An isoleucine, followed directly by a phenylalanine, lent a hydrophobic character to the largely helical site studied here. The target was a NodB homology domain-containing protein from Syntrophomonadaceae, possibly one domain of it, and its partner was a 63-residue minibinder with three helices. All structures and outcomes were predicted by computation, and none came from an experiment.

Target sequence: MECANLCLLRVFGIKREAWALAAISTIRFIETKDQVVFLTFDDGPEPIFTPLALAALKRYQSQATWFILGQQAEQNMEILTDICEAGHDIGVHSYNHVSLTGLPLGQIIQQLERTKALINKATGRFWPFFRPPNGAYNNKVLEAAELTGFLWNVMWSVDPRDYRSSPQQIINHILMNLHPGTIIVLHEVTPSTTQALPILLQEIGKRGYRARSLSQYLTEDK

Starting binder: MRSEAEERLRRLAARYANGEASSDEEGEALVAEMMAVFQEVLREKERRDPDAFSARHWRRYRL

Predicted complex (target, then binder):
């Protein structure tokens, strides 16, 4: 019998209820001694940028985590399938990138559930990774994420400001801040990021690092 | 619909991803060609929508 606060329903099987407190955790880096970094891409899928990024990651035997918008996913379901088949993670970045902090709880849940459903339709999977638009969250946003099955509110420890940077500025910033377990936020709809990525992957490899996906280090089930 | 430049870009990206360059110099040349075609694709998109990549236009997709 579960404790009062742990009721679950149901889940024990599953998530929240069992779970204990399947309370969402906020992370900015992953504690590890391995020379790995976590490239994360917001705002896709996008029909030009996403395939180029996938090609670069494949060339360097690397994986990433992609925080997608449901609105973009509806137009690009085949690209979600491609991301999944290439061994990457797909997290939720809301449906339409509206700031979630100003929405009623039910509307936040709809933003997350619509996008989660599209990911499941394209891939048959659920990765419990969430990143709010603008990195903006409050307790209500976190409650909505918990209620919709997310375990990880994924922030970052390195932000090269790629949407305002040249390719070389992106590369230099990341290399100057390279540490085991770093989570790096990028935006796949940014031309500079697409131009930087092949060189960036080569340069981190020269330094003994590899890019990995979050699910290789974080549990997908609590 | 994808333009000819977009289709060429996808073919170059596939060759790059699959390791069809047999040396570092071939790999660098392939990346350079991909980036040149990528610039052509960006110019096509901007001609059709001058605000396609402006900070104001795409902020709703990344912040």
């Amino acid at each position: 019998m579960e404790c009062a606060n742990l009721c679950l329903l149901r889940v024990f099987g599953i998530k929240r209820e069992a779970w204990a407190l399947a309370a969402i955790s906020t992370i900015r880096f992953i504690e590890t001694k391995d020379q790995v970094v976590f490239l994360t891409f917001d705002d896709g899928p996008e029909p030009i940028f996403t395939p180029l990024a996938l090609a670069a990651l494949k060339r360097y035997q690397s994986q990433a985590t992609w925080f997608i918008l449901g609105q973009q996913a509806e137009q690009n379901m085949e690209i979600l399938t491609d991301i999944c088949e290439a061994g990457h993670d797909i997290g939720v970045h809301s449906y339409n990138h509206v700031s979630l902090t100003g929405l009623p709880l039910g509307q936040i849940i709809q933003q997350l559930e619509r996008t989660k459903a599209l990911i499941n339709k394209a891939t048959g999977r659920f990765w419990p990774f969430f990143r709010p638009p603008n990195g903006a969250y409050n307790n209500k946003v976190l409650e909505a994420a918990e209620l919709t099955g997310f375990l990880w509110n994924v922030m970052w420890s390195v932000d090269p400001r790629d949407y305002r940077s040249s390719p070389q500025q992106i590369i230099n910033h990341i290399l100057m801040n390279l540490h085991p377990g770093t989570i790096i936020v990028l935006h796949e709809v940014t031309p500079s990021t697409t131009q930087a990525l092949p060189i960036l992957l080569q340069e981190i490899g020269k330094r003994g690092y590899r890019a990995r996906s979050l699910s290789q280090y974080l549990t997908e089930d609590k | 619909m994808r333009s000819e430049a977009e289709e060429r870009l996808r073919r170059l990206a596939a060759r790059y991803a699959n390791g069809e360059a047999s040396s570092d110099e071939e790999g660098e040349a392939l990346v350079a060609e991909m980036m040149a075609v990528f610039q052509e694709v960006l110019r096509e998109k901007e001609r059709r929508d001058p605000d396609a990549f402006s900070a104001r236009h795409w902020r709703r997709y990344r912040l």

Each trial edited the binder and was compared with the parent sequence, the best design up to that point. Edits were discarded unless stated otherwise.

## Trial 1: A17→L

A17→L gave a far poorer predicted binder. In the binder's first helix, alanine had rested against target A55 and K58, whereas the variant had no reliable docked arrangement. The helices probably lay too close here for a leucine.

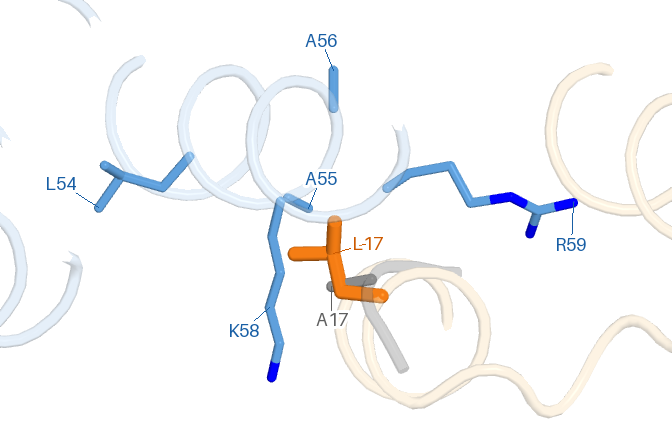
A17→L laid onto the parent pose near target A55 and K58, with the old side chain gray, the new one orange and target residues blue. The close-ups each come from a single predicted structure, whose polar contacts are dashed; a bond that most other predictions lack is treated as absent in the text.

## Trial 2: L9→M

L9→M came out behind in the prediction. The first-helix leucine had packed against target L52, and with methionine the binder could not be placed confidently. Both are hydrophobic, so leucine's branched, less flexible shape may have mattered.

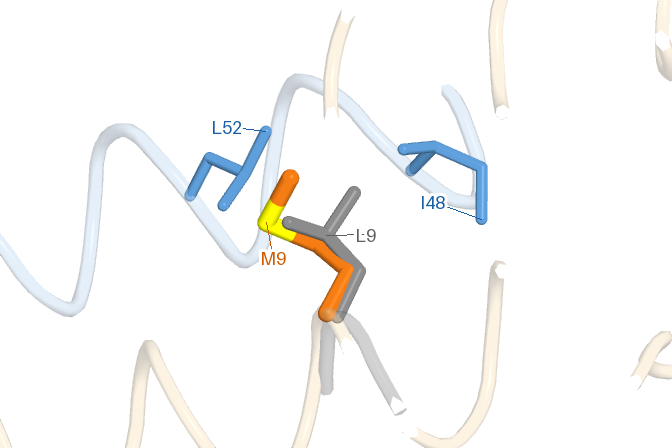
L9→M beside target I48 and L52.

## Trial 3: R59→E

R59→E left predicted binding about the same. Neither side chain at this third-helix position of the binder made a lasting target contact, which probably explained why a charge reversal was tolerated.

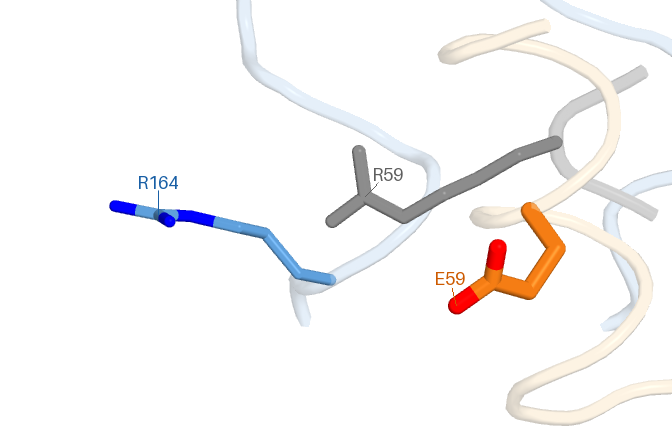
The binder's R59→E, shown with target R164.

## Trial 4: R10→D

R10→D was predicted to diminish binding. The first-helix arginine had hydrogen-bonded to the backbone of target P47, and the variant's placement was uncertain. Aspartate is short, negatively charged and a poor helix former, any of which could have contributed.

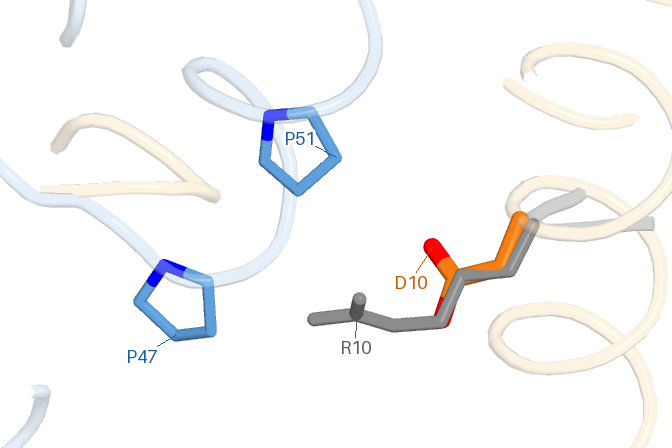
R10→D laid onto the parent pose near target P47 and P51.

## Trial 5: L42→N

With L42→N, the design fell far behind in the prediction. Leucine had reached from the second helix to target F49 and P191, while the variant yielded no trustworthy pose. A polar amide was presumably a poor match for those nonpolar rings.

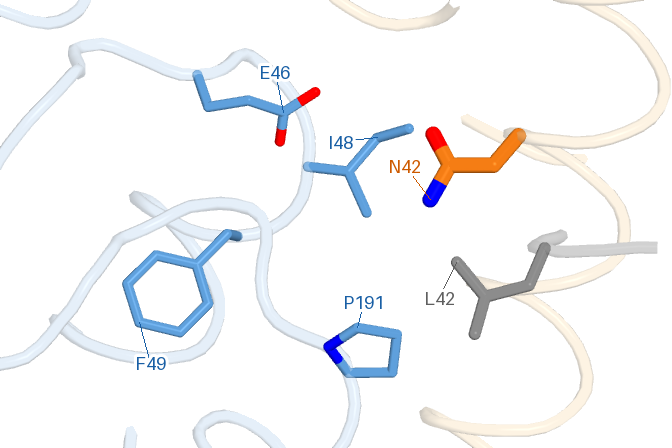
L42→N with target E46, I48, F49 and P191.

## Trial 6: Y16→P

Y16→P was predicted to diminish binding sharply. The first-helix tyrosine had lain against target A55, A56 and R59, and no dependable complex emerged without it. Proline removed the aromatic surface and, lacking a backbone NH, probably disturbed the helix too.

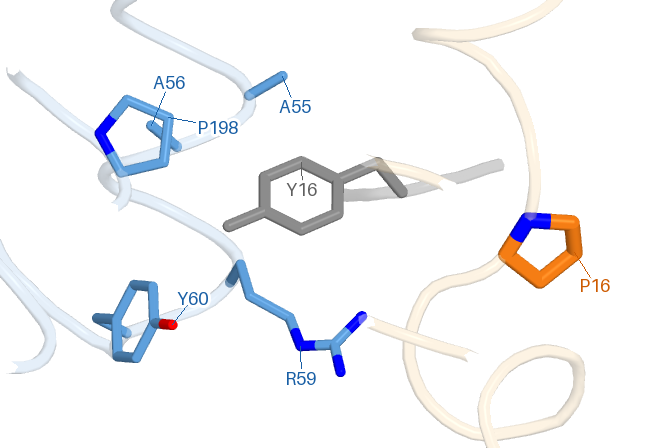
Y16→P laid onto the parent pose near target A55, A56, R59, Y60 and P198.

## Trial 7: Y16→F

Y16→F produced a far better predicted binder and was carried forward. Phenylalanine kept the contacts with target A55, A56 and R59 and added P198. Elsewhere, binder M34 met target L52, binder F53 met V189 and binder W58 met D43. Taken with the proline result, this suggested a niche suited to an aromatic ring, in which a hydroxyl was crowded or costly to bury.

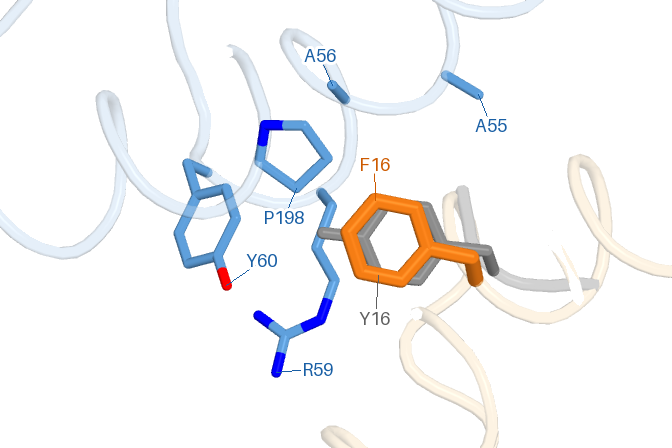
Y16→F among target A55, A56, R59, Y60 and P198.

## Trial 8: E6→D and L42→I

Together, E6→D and L42→I came out far behind in the prediction. Binder position 6 lost its packing on target I48, position 42 lost F49 and P191, and the pose shifted. Aspartate is shorter than glutamate and isoleucine branches nearer the backbone than leucine, so both may have fallen short of their partners. Their effects could not be separated.

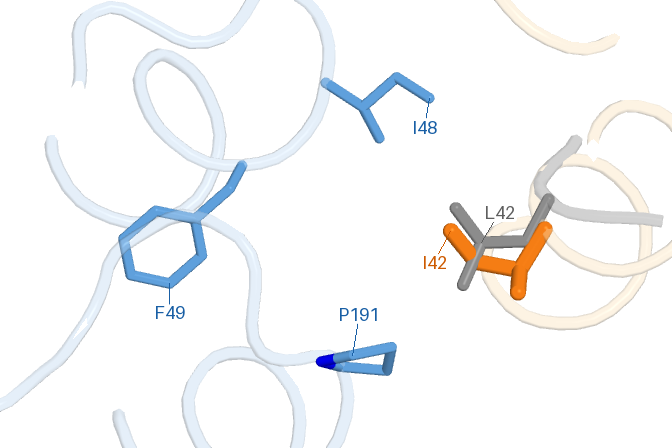
L42→I near target I48, F49 and P191.

## Trial 9: F38→Y

F38→Y made a much poorer predicted binder. From the second helix, phenylalanine had nestled among target I48, F49, L52, P191 and T194. Tyrosine gained a hydrogen bond to T194 but lost F49, and the binder moved, parting its L42 from F49 and its M34 from target L52. The new bond apparently did not repay the disturbed hydrophobic packing.

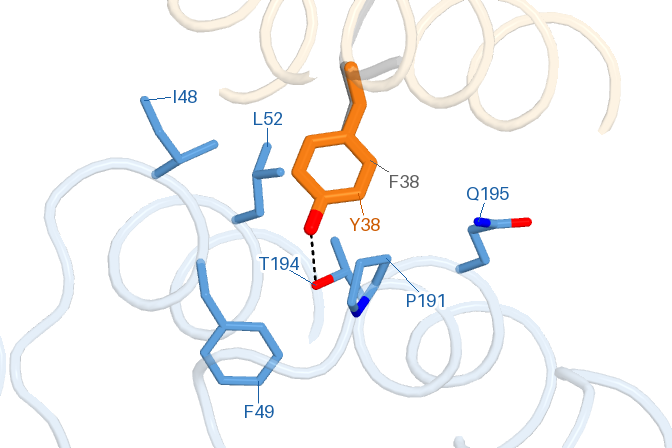
F38→Y among target I48, F49, L52, P191, T194 and Q195.

## Trial 10: N18→Q

The prediction put N18→Q behind the parent sequence. The first-helix asparagine had hydrogen-bonded to target K58, whereas glutamine found no stable partner. Neighbouring binder F16 also exchanged target A55 for Y60. The extra methylene probably carried the amide out of position.

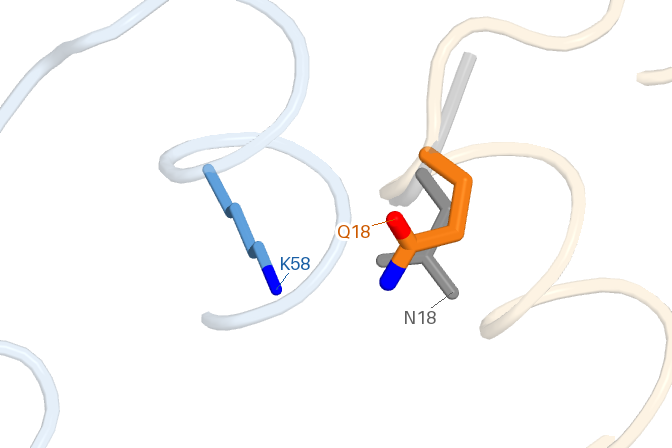
N18→Q beside target K58.

## Trial 11: Q39→V and F53→L

Q39→V with F53→L came out level in the prediction. Position 39, in the second helix, only grazed target Q195 before and after. In the third helix, phenylalanine had packed on target F49 and V189, while leucine merely brushed F49, and the pose shifted. That ring seemed dispensable, although the valine could have masked a loss.

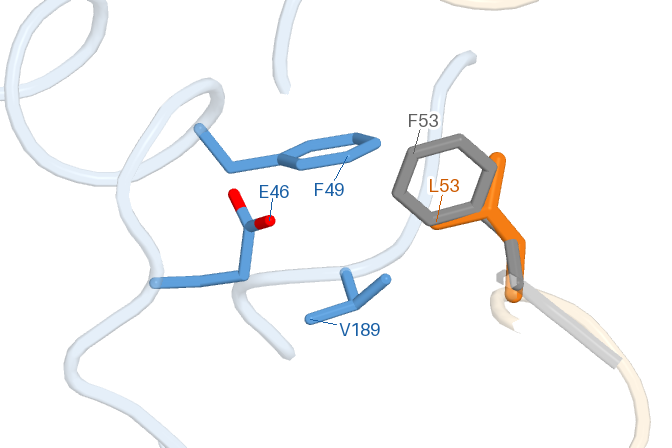
F53→L near target E46, F49 and V189.

## Trial 12: F53→Y and H57→N

F53→Y and H57→N jointly gave a better predicted binder, and both entered the parent sequence. Tyrosine retained the packing on target F49 and V189, and third-helix position 57 had no persistent contact in either form. Binder L63 gained target N134, while binder W58 lost D43. These changes did not clearly explain the improvement, and neither edit could be credited alone.

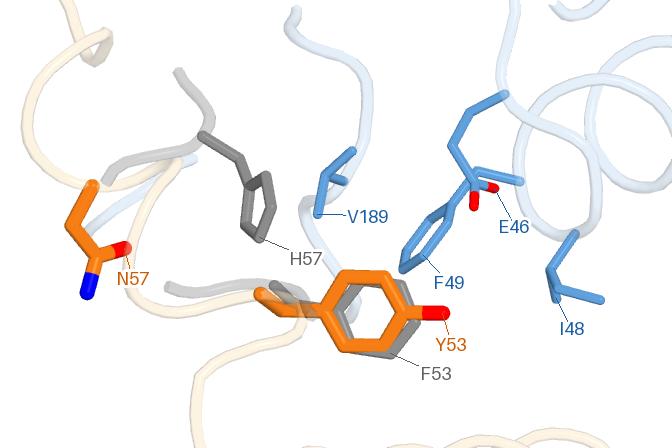
F53→Y and H57→N with target E46, I48, F49 and V189.

## Trial 13: F38→L and Q39→L

F38→L combined with Q39→L was predicted to diminish binding. Leucine at binder position 38 kept target F49 and L52 but lost I48, P191 and T194. Position 39 gave up only glancing contacts with target P191 and Q195, making the missing ring the likelier cause.

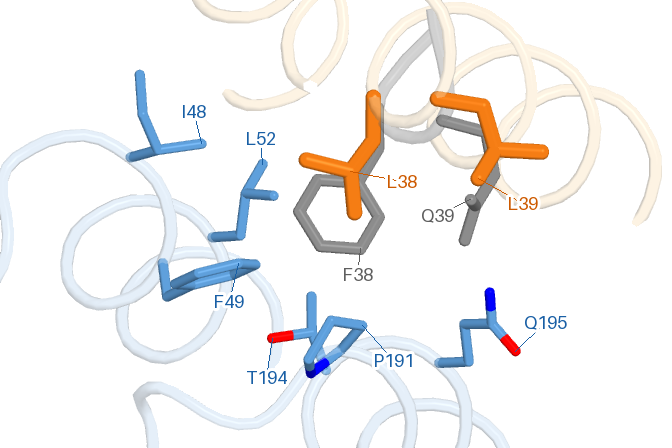
F38→L and Q39→L with target I48, F49, L52, P191, T194 and Q195.

## Trial 14: F38→L

On its own, F38→L also came out behind in the prediction. The same target contacts disappeared, the pose shifted, and binder F16, M34 and M35 again lost target A55, L52 and T194, respectively. This edit was therefore enough to incur a penalty. Leucine seemed too small for the pocket, just as tyrosine had seemed too long or too polar.

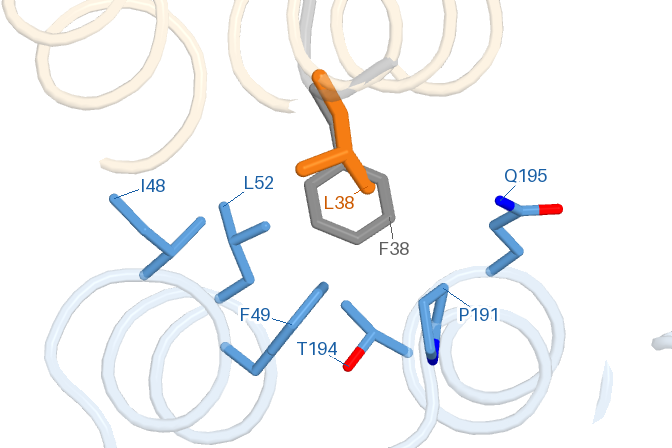
F38→L among target I48, F49, L52, P191, T194 and Q195.

## Trial 15: A52→S

A52→S was predicted to boost binding and was kept. Neither residue, in the loop before the binder's third helix, held a steady target contact, but the pose changed. Binder Y53 left target F49, packed on E46 and hydrogen-bonded to the backbone of D43, while binder L42 traded target P191 for I48. Serine can cap the start of a helix, so it may have acted indirectly by repositioning the third helix.

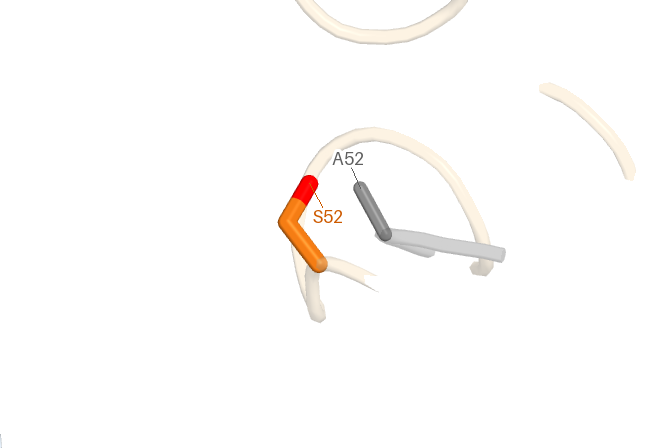
A52→S with the old binder laid onto the new pose and no target residue close enough to be drawn.

## Trial 16: R10→Q

R10→Q made little difference to predicted binding. By now the binder's arginine only skimmed target P47, and glutamine made no regular contact. Arginine was thus unnecessary in this parent sequence, and the earlier penalty may have reflected aspartate itself or the different pose.

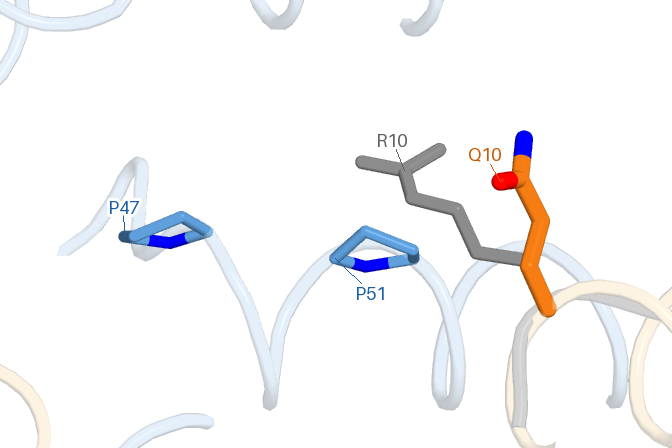
R10→Q near target P47 and P51.

## Trial 17: S54→T

The prediction was essentially unchanged by S54→T. Both third-helix residues hydrogen-bonded to target E46 through backbone and side chain. Threonine added packing on target E46 and I48, but binder L42 lost I48. The shared hydroxyl probably preserved what mattered.

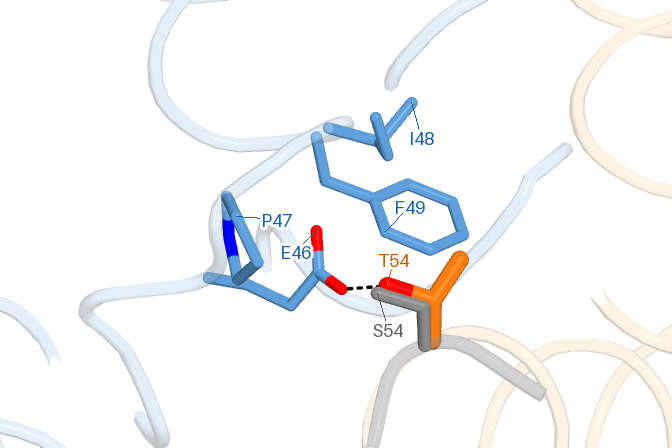
S54→T beside target E46, P47, I48 and F49.

## Trial 18: A17→L

Repeated in the current parent sequence, A17→L was again a far poorer predicted binder. Alanine had still been packing on target A55 and K58, and leucine again left the docking unresolved. The intervening edits had apparently opened no extra room.

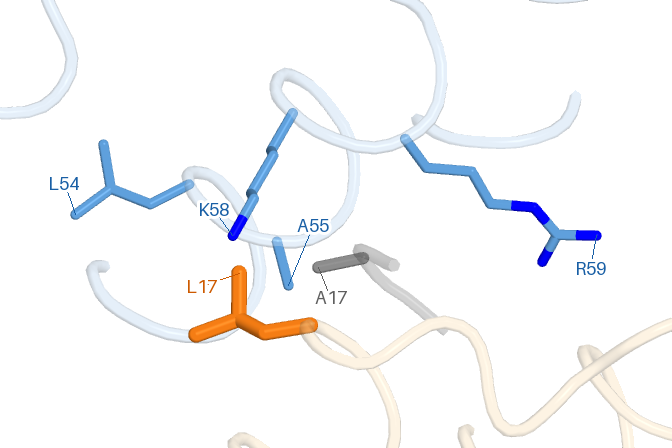
A17→L near target L54, A55, K58 and R59.

## The resulting design

The best design carried Y16→F, A52→S, F53→Y and H57→N. It was a far better predicted binder than the starting sequence, and its interface was modelled with confidence.

Final binder: MRSEAEERLRRLAARFANGEASSDEEGEALVAEMMAVFQEVLREKERRDPDSYSARNWRRYRL

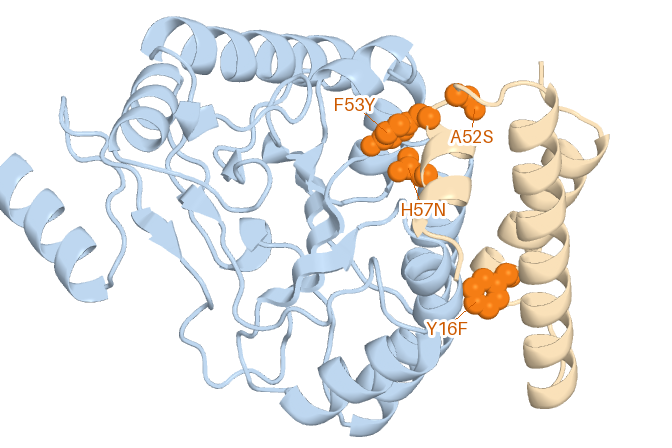
The final complex, with the target pale blue, the binder pale orange and side chains that differ from the start as orange spheres.

## What the target favored

The predictions favored two closely fitted phenylalanines on the binder: F38 among target I48, F49, L52, P191 and T194, and F16 against target A55, A56, R59 and P198. Around them, they favored leucine at binder position 9 against target L52, leucine at 42 against I48 and F49, a small alanine at 17 facing A55 and K58, and asparagine at 18 to hydrogen-bond with K58.

The binder's third helix allowed more variety. Serine just before it, at 52, was favored, as was the pairing of Y53 and N57, which ended up against target V189. Serine or threonine served equally at binder position 54 opposite target E46.

The predictions argued against tyrosine at either phenylalanine position, proline at 16, a smaller leucine at 38, a bulkier one at 17, methionine at 9, aspartate at 10, glutamine at 18, asparagine at 42, and the pairing of D6 with I42. At the hydrophobic core, exact shape appeared to count for more than an added hydrogen bond.